Side-chain replacements in a minibinder against ATP synthase epsilon chain 2

The target is ATP synthase epsilon chain 2 from Paraburkholderia xenovorans.

Target sequence: MSPTLRLTISTPASLLVNAQAIVALRAEDGSGSFGILPGHADFLTVLTPCVLRWRGTENIRRFCAVEEGVLRVSEGHSVTIACRSGMLGDSLAALEAQIETARARTLDTARNARVEQTRLHAQAVRQLLRYLRPSRGDA

Starting binder sequence: MTRLEYVRKVFMRLFESDPYLRERLREIAEIKEKIRREKDPKRKAELREEKEESVIFVEVVLNMADDIFGKGLFDEYWERLRELDED

This is the structural model for those sequences.
């Protein structure tokens, strides 16, 4: 069998792509455009606003606009993308137009405080949220 | 800033903010209850598909969280998800 990737693109609102067999994926992160082929090493990166492009096993090109998300490659074939929003479409130009504002915002956003990243914030917040939420407003 | 540091920052902004994950788990629990009450087999199947999509999202995010922060920190979310995924 020809080697393939399994692509999943998931948002809180919908599962845009569900474990579809594809032959290659092009995406974009802070370092620029990159490609993923079967056999790719484990990889974890933040996507910048971009139009994801892939080709299915029948050589049909597909596109998905994403504004910001995390891409994970595992097991040499599994590609999963989590993002807050995304849109499938047939026109690269139309999808690129849709992300233009998000690209502008990304360029304007400076790296914020490092302390938030390195704190045990996720651990502390997660522990606190277990004990404090759901909290009820007591009037 | 390293790639991992940047990934952590963005992940925390997008998915660690507890309303998204906690809300997604609560939504799965609500769908599961709707499935239990639903009598129409066609509606029941539609609800099962909706639940499956929501479970997949949380799995994708939790797998990323484990890679980013190390396994163990999100085990209670994993345990809840597994309970909800069972029929």
């Amino acid at each position: 069998m020809s080697p393939t990737l399994r692509l999943t693109i998931s948002t809180p609102a919908s599962l845009l792509v569900n474990a579809q067999a594809i032959v290659a994926l092009r995406a974009e992160d802070g370092s620029g455009s990159f490609g993923i082929l079967p056999g790719h090493a484990d990889f974890l990166t933040v996507l910048t606003p971009c139009v994801l492009r892939w080709r299915g096993t029948e050589n049909i090109r597909r596109f998905c606009a994403v504004e910001e998300g995390v891409l994970r490659v595992s097991e040499g074939h599994s590609v999963t993308i989590a993002c807050r929003s995304g849109m499938l479409g047939d026109s690269l130009a139309a999808l690129e137009a849709q992300i233009e504002t998000a690209r502008a915002r990304t360029l304007d956003t400076a790296r914020n405080a490092r302390v938030e990243q390195t704190r045990l914030h996720a651990q502390a917040v997660r522990q606190l949220l277990r004990y404090l939420r759901p909290s009820r407003g007591d009037a | 800033m390293t790639r991992l540091e940047y990934v952590r920052k963005v992940f925390m902004r997008l998915f660690e903010s507890d309303p998204y994950l906690r809300e997604r788990l609560r939504e799965i629990a609500e769908i599961k209850e709707k499935i239990r009450r639903e009598k129409d087999p066609k509606r029941k199947a539609e609800l099962r598909e909706e639940k499956e999509e929501s479970v997949i999202f949380v799995e994708v995010v939790l797998n990323m969280a484990d890679d980013i922060f190390g396994k163990g920190l999100f085990d209670e979310y994993w345990e809840r998800l597994r309970e909800l995924d069972e029929d």

All structures and outcomes described here are computed predictions rather than measurements, and real binding may differ.

Round 1 tests Arg8His in helix 1 of the starting binder, which serves as the first reference. Arg8 has no stable contact with the target. The variant scores far below the reference and cannot be placed on the target with confidence. No lost contact explains this, although histidine may support the helix less well than arginine.

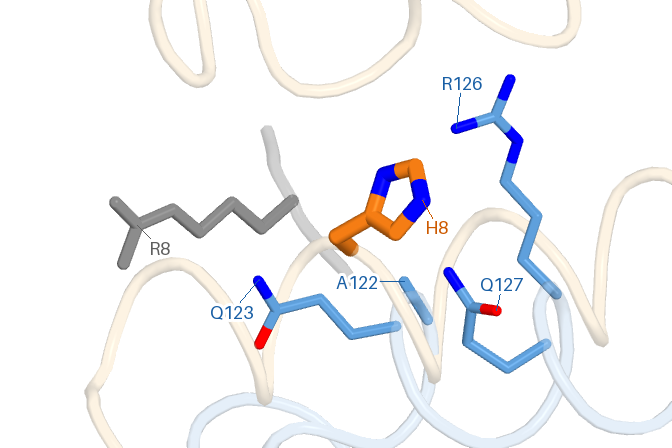
Arg8His, with the variant laid onto the reference pose, showing the old side chain in gray, the new one in orange and target residues Ala122, Gln123, Arg126 and Gln127 in blue. Here and below, any dashes link polar atoms that lie close in one sampled model; the text follows the consensus of the predictions, so the two can differ.

Round 2 makes the replacement Lys9Glu in helix 1, where the lysine only grazes target Gln117. The change is predicted to boost binding. Glu9 rests against target His121 and forms a hydrogen bond with it, while binder Phe15 loses contact with target Cys83. A carboxylate is probably a better partner for the histidine than an amine. This variant becomes the reference.

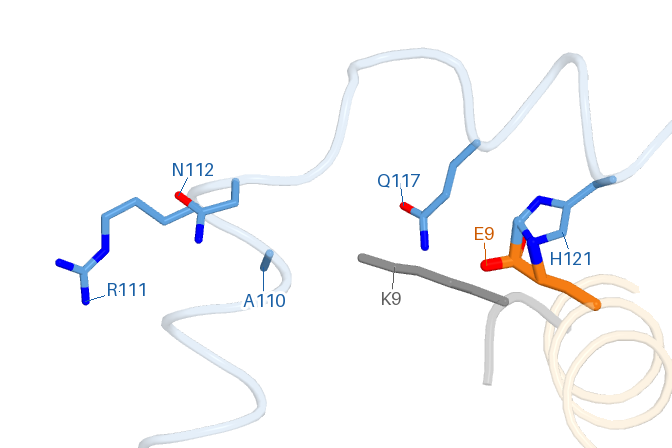
Lys9Glu, shown with target residues including Gln117 and His121.

Round 3 introduces Arg13Ile at a helix 1 position that forms a salt bridge with target Glu68. The variant scores below the reference. Ile13 lies against target Leu120, and binder Leu73 and Tyr77 gain contacts with target Leu132 and Tyr131, respectively. The added packing apparently does not make up for removing a positive charge near Glu68.

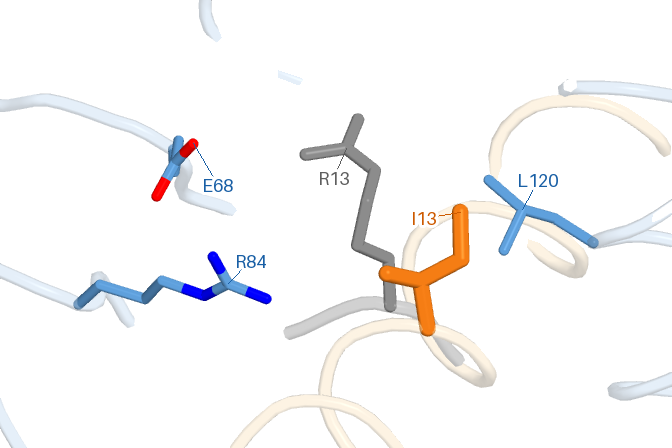
Arg13Ile, shown with target Glu68, Arg84 and Leu120.

Round 4 moves to helix 3 with Ile56His, replacing a side chain that sits against target Leu15. The replacement is predicted to diminish binding greatly, and no reliable pose emerges. A polar imidazole ring is likely a poor substitute for the branched hydrocarbon that fits against this leucine.

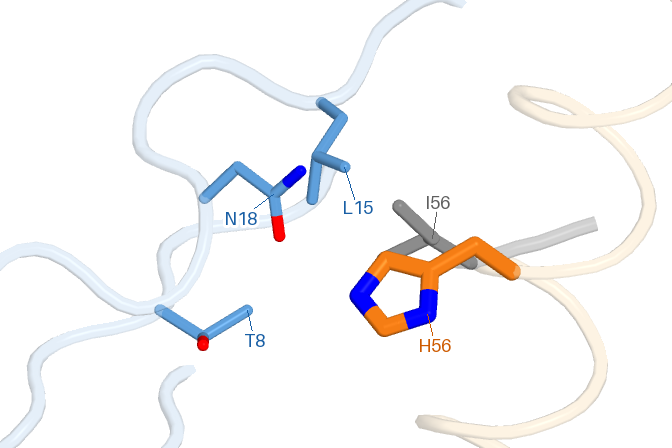
Ile56His, shown with target Thr8, Leu15 and Asn18.

In round 5, Asp67Ser alters a helix 3 residue that both lies against target Arg72 and forms a salt bridge with it. The variant scores far below the reference, and its position on the target is uncertain. Serine is smaller and uncharged, so the result suggests that the charge pair helps anchor this part of the helix.

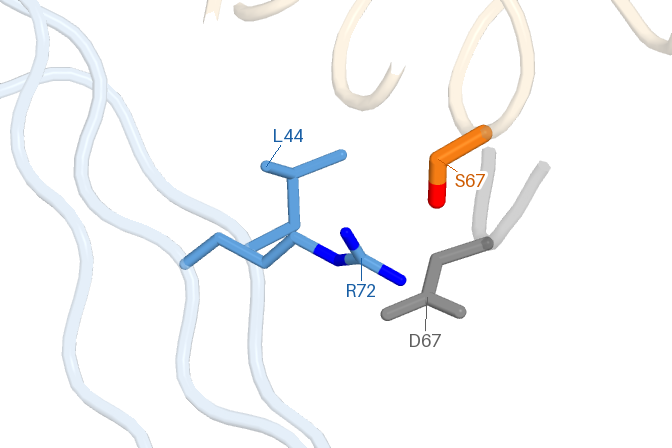
Asp67Ser, shown with target Leu44 and Arg72.

Round 6 tests Ser54Arg in helix 3, where the serine makes no consistent target contact. This variant scores above the reference. Arg54 only brushes target Pro12 and Ala13, but binder Phe15 regains target Cys83 and binder Met64 adds target Leu71. The benefit may come from subtly better seating of the binder more than from the arginine's own contacts. Ser54Arg is carried forward with Lys9Glu.

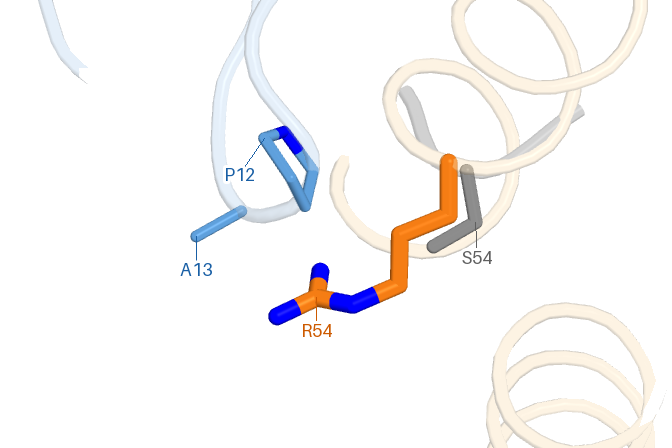
Ser54Arg, shown with target Pro12 and Ala13.

Round 7 examines Tyr77Phe in helix 4, at a residue with no lasting target contact in the reference. Predicted binding is essentially unchanged. Phe77 is similarly unengaged, so the hydroxyl seems to matter little. Elsewhere, binder Asn63 meets target Arg72 and binder Arg3 leaves target Phe43. The reference keeps tyrosine.

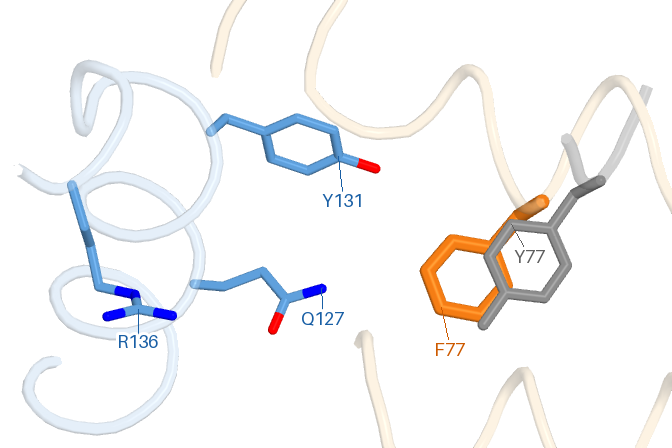
Tyr77Phe, shown with target Gln127, Tyr131 and Arg136.

Round 8 makes the replacement Met64Ile in helix 3, where methionine spans target Val70, Leu71, Arg72, Ile81 and Ala82. The variant scores about level with the reference and is not adopted. Ile64 touches target Leu44, Val70 and Arg72, while binder Ile68 loses its contact with that leucine. This largely nonpolar patch appears to accept more than one hydrophobic shape.

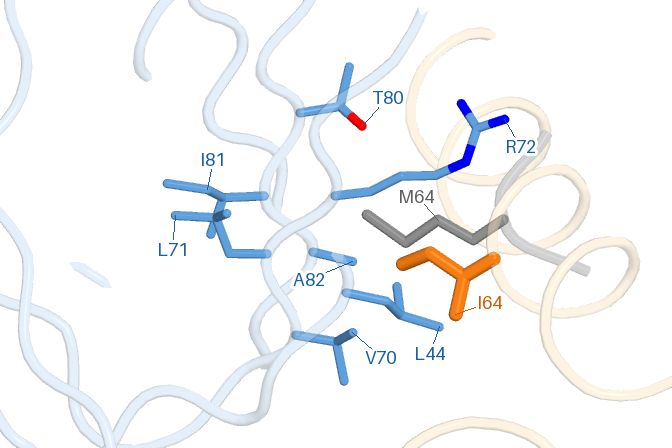
Met64Ile, shown with target residues including Leu44, Val70, Leu71, Arg72, Ile81 and Ala82.

Round 9 introduces Asp18Asn in helix 2, where the aspartate rests on target Tyr131. The change is predicted to diminish binding. Asn18 holds no stable target contact, although binder Met12 gains one with target Leu128. Since the two side chains are similar in size, the lost negative charge is a plausible cause, perhaps because target Arg130 is nearby.

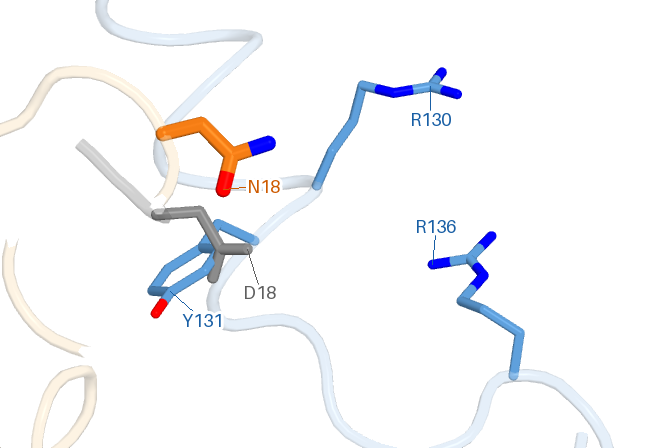
Asp18Asn, shown with target Arg130, Tyr131 and Arg136.

In round 10, Leu14Asn replaces a helix 1 residue that lies against target Glu68 and has a backbone hydrogen bond to target Arg84. The variant scores far below the reference. Asn14 keeps neither interaction, and binder Met64 loses target Leu71. The leucine's nonpolar bulk and preference for helices may be what position the backbone for its hydrogen bond.

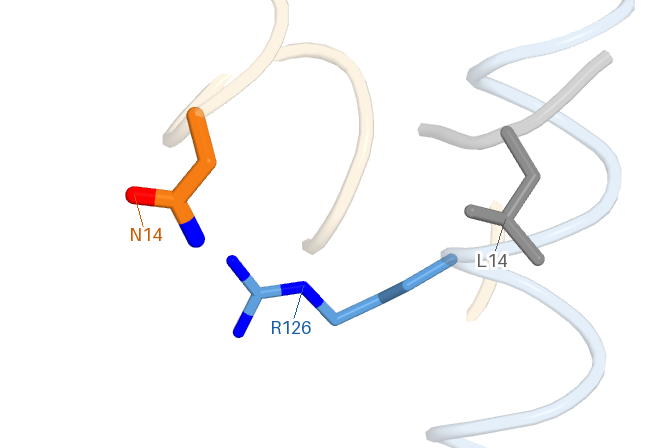
Leu14Asn, with the reference binder laid onto the new pose, shown with target Arg126.

Round 11 tests Glu9Asp, shortening the binder side chain that rests against target His121. There is no appreciable change in predicted binding. Asp9 also touches the histidine and forms a hydrogen bond with it, which suggests that the carboxylate matters more than the length of the chain carrying it. Glutamate stays in the reference.

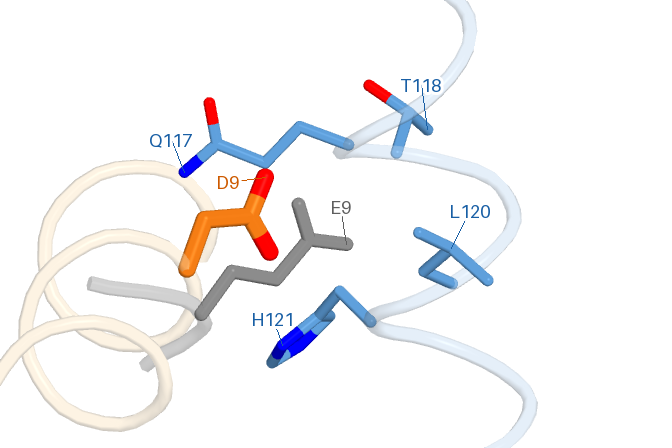
Glu9Asp, shown with target Gln117, Thr118, Leu120 and His121.

Round 12 examines Phe15Ile in helix 1, where the aromatic ring contacts target Val70, Ala82, Cys83 and Arg84. The replacement is predicted to diminish binding sharply. Ile15 finds no steady partner and the binder shifts, separating its Leu14 from target Glu68 and Arg84, and its Arg3 from target Phe43. Hydrophobicity alone seems insufficient here, probably because isoleucine lacks the ring's reach and flat surface.

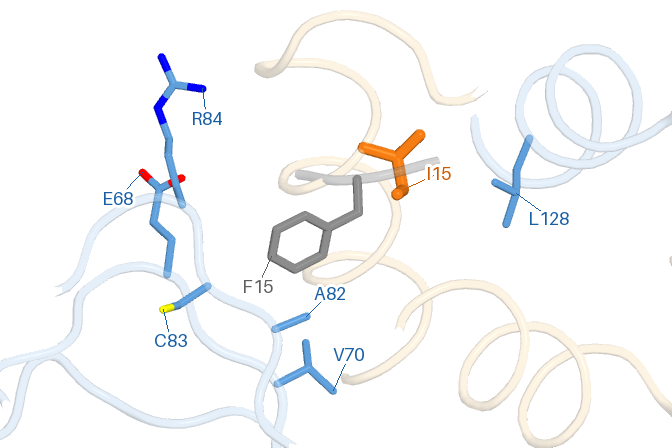
Phe15Ile, shown with target Glu68, Val70, Ala82, Cys83, Arg84 and Leu128.

Round 13 makes the replacement Glu53Leu in helix 3, where the glutamate lies alongside target Leu15. The variant scores far below the reference and yields no dependable pose. Although leucine might seem a natural partner for another leucine, its branched nonpolar bulk may fit poorly here. Without a pose, the contacts cannot settle the cause.

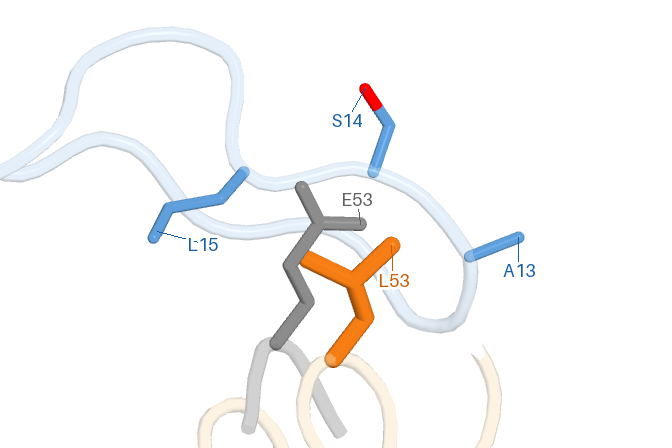
Glu53Leu, shown with target Ala13, Ser14 and Leu15.

Round 14 tries Glu53Ala at the same binder position, again replacing the glutamate next to target Leu15. This variant scores on a par with the reference and is not carried forward. Ala53 touches target Ser14 instead. The negative charge thus appears dispensable, and the penalty for leucine more likely reflects its shape or nonpolar bulk.

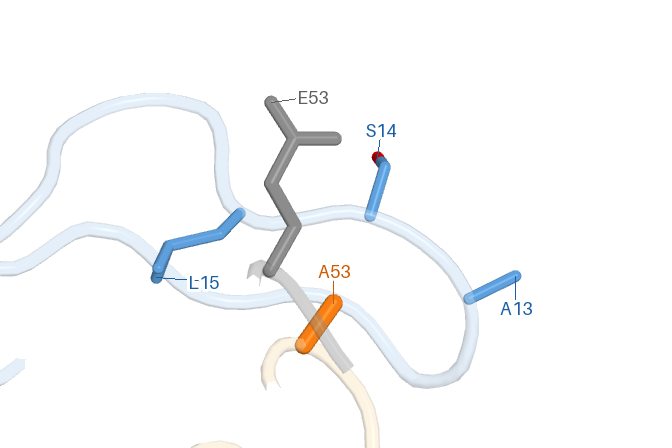
Glu53Ala, shown with target Ala13, Ser14 and Leu15.

In round 15, Ile56Met changes the other helix 3 residue that sits on target Leu15. The replacement is predicted to diminish binding greatly. Met56 still reaches that leucine, and binder Leu14 and Tyr20 gain contacts with target Gly69 and Arg84, respectively, so the contacts do not explain the drop. Taken with the histidine variant, the result suggests a need for isoleucine's compact, branched shape.

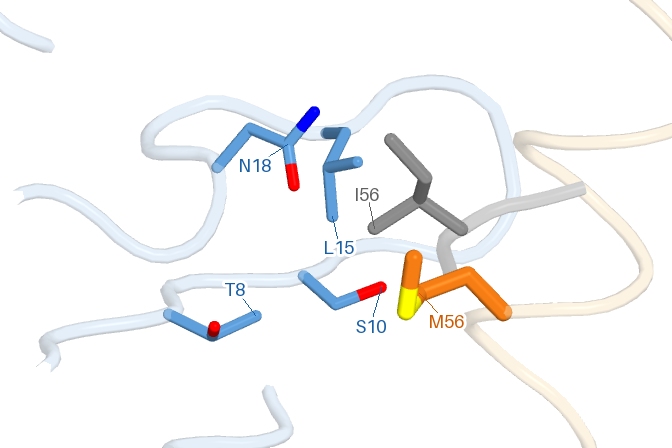
Ile56Met, shown with target Thr8, Ser10, Leu15 and Asn18.

Round 16 introduces Phe57Ile in helix 3, where the ring covers target Ser10, Thr11 and Pro12. Predicted binding stays about the same, and the reference is retained. Ile57 contacts target Ser14 and Leu15, while binder Tyr20 picks up target Pro12. Binder Val60 and Met64 lose target Ala82 and Leu71, respectively. The gains and losses in packing may roughly cancel.

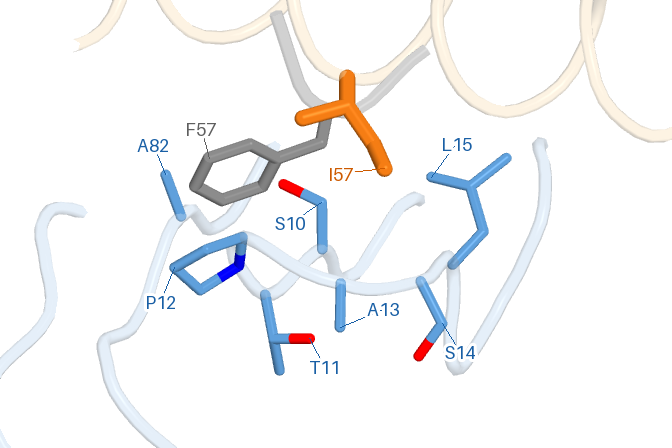
Phe57Ile, shown with target Ser10 through Leu15 and Ala82.

Round 17 tests Arg13His. In the current reference, this binder arginine makes only glancing contact with target Glu68 and Arg84. The variant scores below the reference. His13 just brushes target Arg84, and binder Arg3 and Val7 lose target Phe43 and Thr45, respectively. As with isoleucine, the likely cost is the absence of a long, positive side chain near target Glu68.

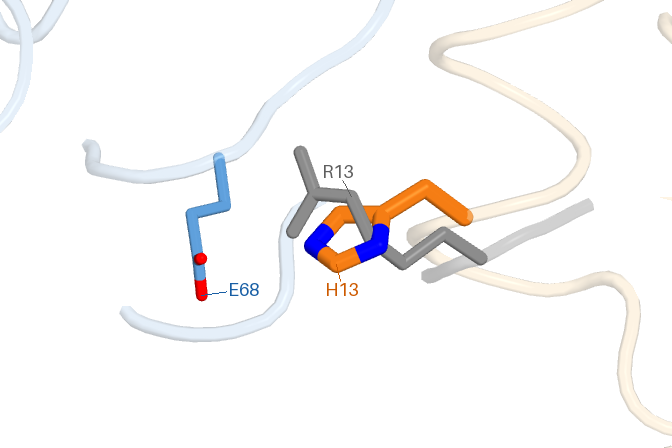
Arg13His, shown with target Glu68.

Round 18 examines Glu16Gly in helix 1, where the glutamate has no persistent target contact. The replacement is predicted to boost binding greatly. Gly16 merely skims target Gln127. Binder Leu14 now packs against target Arg84, binder Glu53 forms a hydrogen bond to the backbone of target Leu15, and binder Arg3 loses target Phe43. The effect is probably indirect: glycine may relieve crowding, remove an unfavorable charge or ease the turn into helix 2. This variant becomes the reference.

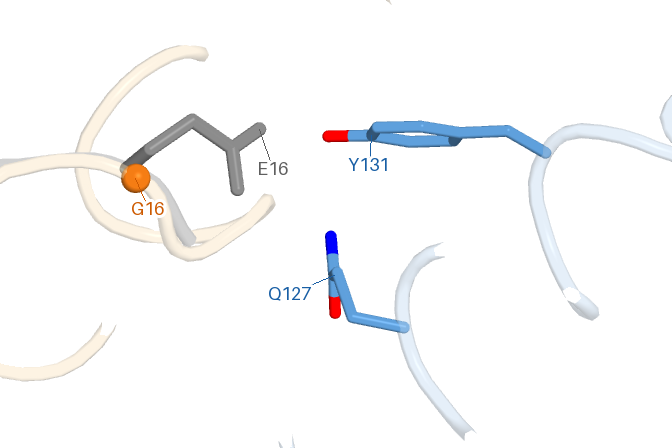
Glu16Gly, shown with target Gln127 and Tyr131.

The best design overall is Lys9Glu + Ser54Arg + Glu16Gly, which scores far above the starting binder and has a confidently predicted interface.

Final binder sequence: MTRLEYVREVFMRLFGSDPYLRERLREIAEIKEKIRREKDPKRKAELREEKEERVIFVEVVLNMADDIFGKGLFDEYWERLRELDED

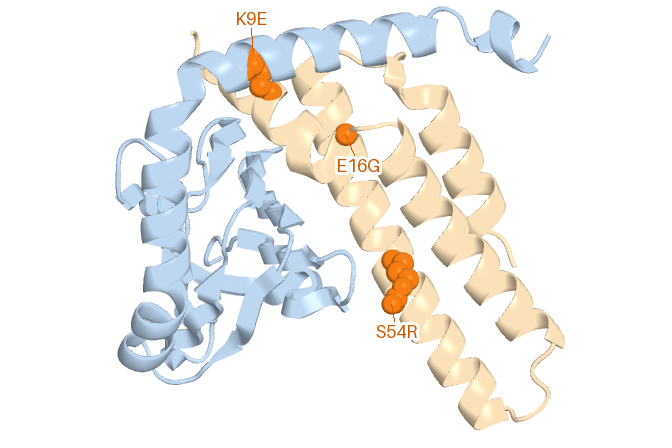
The whole final complex, with the target in pale blue, the binder in pale orange and the side chains that differ from the start as orange spheres.

For this target, the predictions favor a binder whose helices 1 and 3 lay well-fitted nonpolar side chains across the target's strands and adjoining loops. The binder is best served by leucine at position 14, against target Glu68 and Arg84, an aromatic ring at 15, against target Val70, Ala82 and Cys83, and isoleucine at 56, against target Leu15. Binder positions 57 and 64 also contribute packing, but each accepts isoleucine. Binder Tyr6, Val7, Val10, Val60 and Ile68 extend this surface, though their preferences are untested.

Around that core, the predictions favor complementary polar groups. In the final model, binder Asp67 pairs with target Arg72, binder Arg13 with target Glu68, and binder Asp18 with target Arg130. Either acidic residue suits binder position 9, facing target His121. Glycine at binder position 16 and arginine at 54 are favored despite little direct contact, and position 53 tolerates alanine as well as glutamate, at least before Gly16 is introduced.

The changes to avoid in the binder, according to the predictions, are removing the charges at positions 13, 18 and 67, placing asparagine at 14, and placing histidine at 8 or 56. Nonpolar character is not enough by itself, since isoleucine at 15, leucine at 53 and methionine at 56 are each predicted to diminish binding greatly.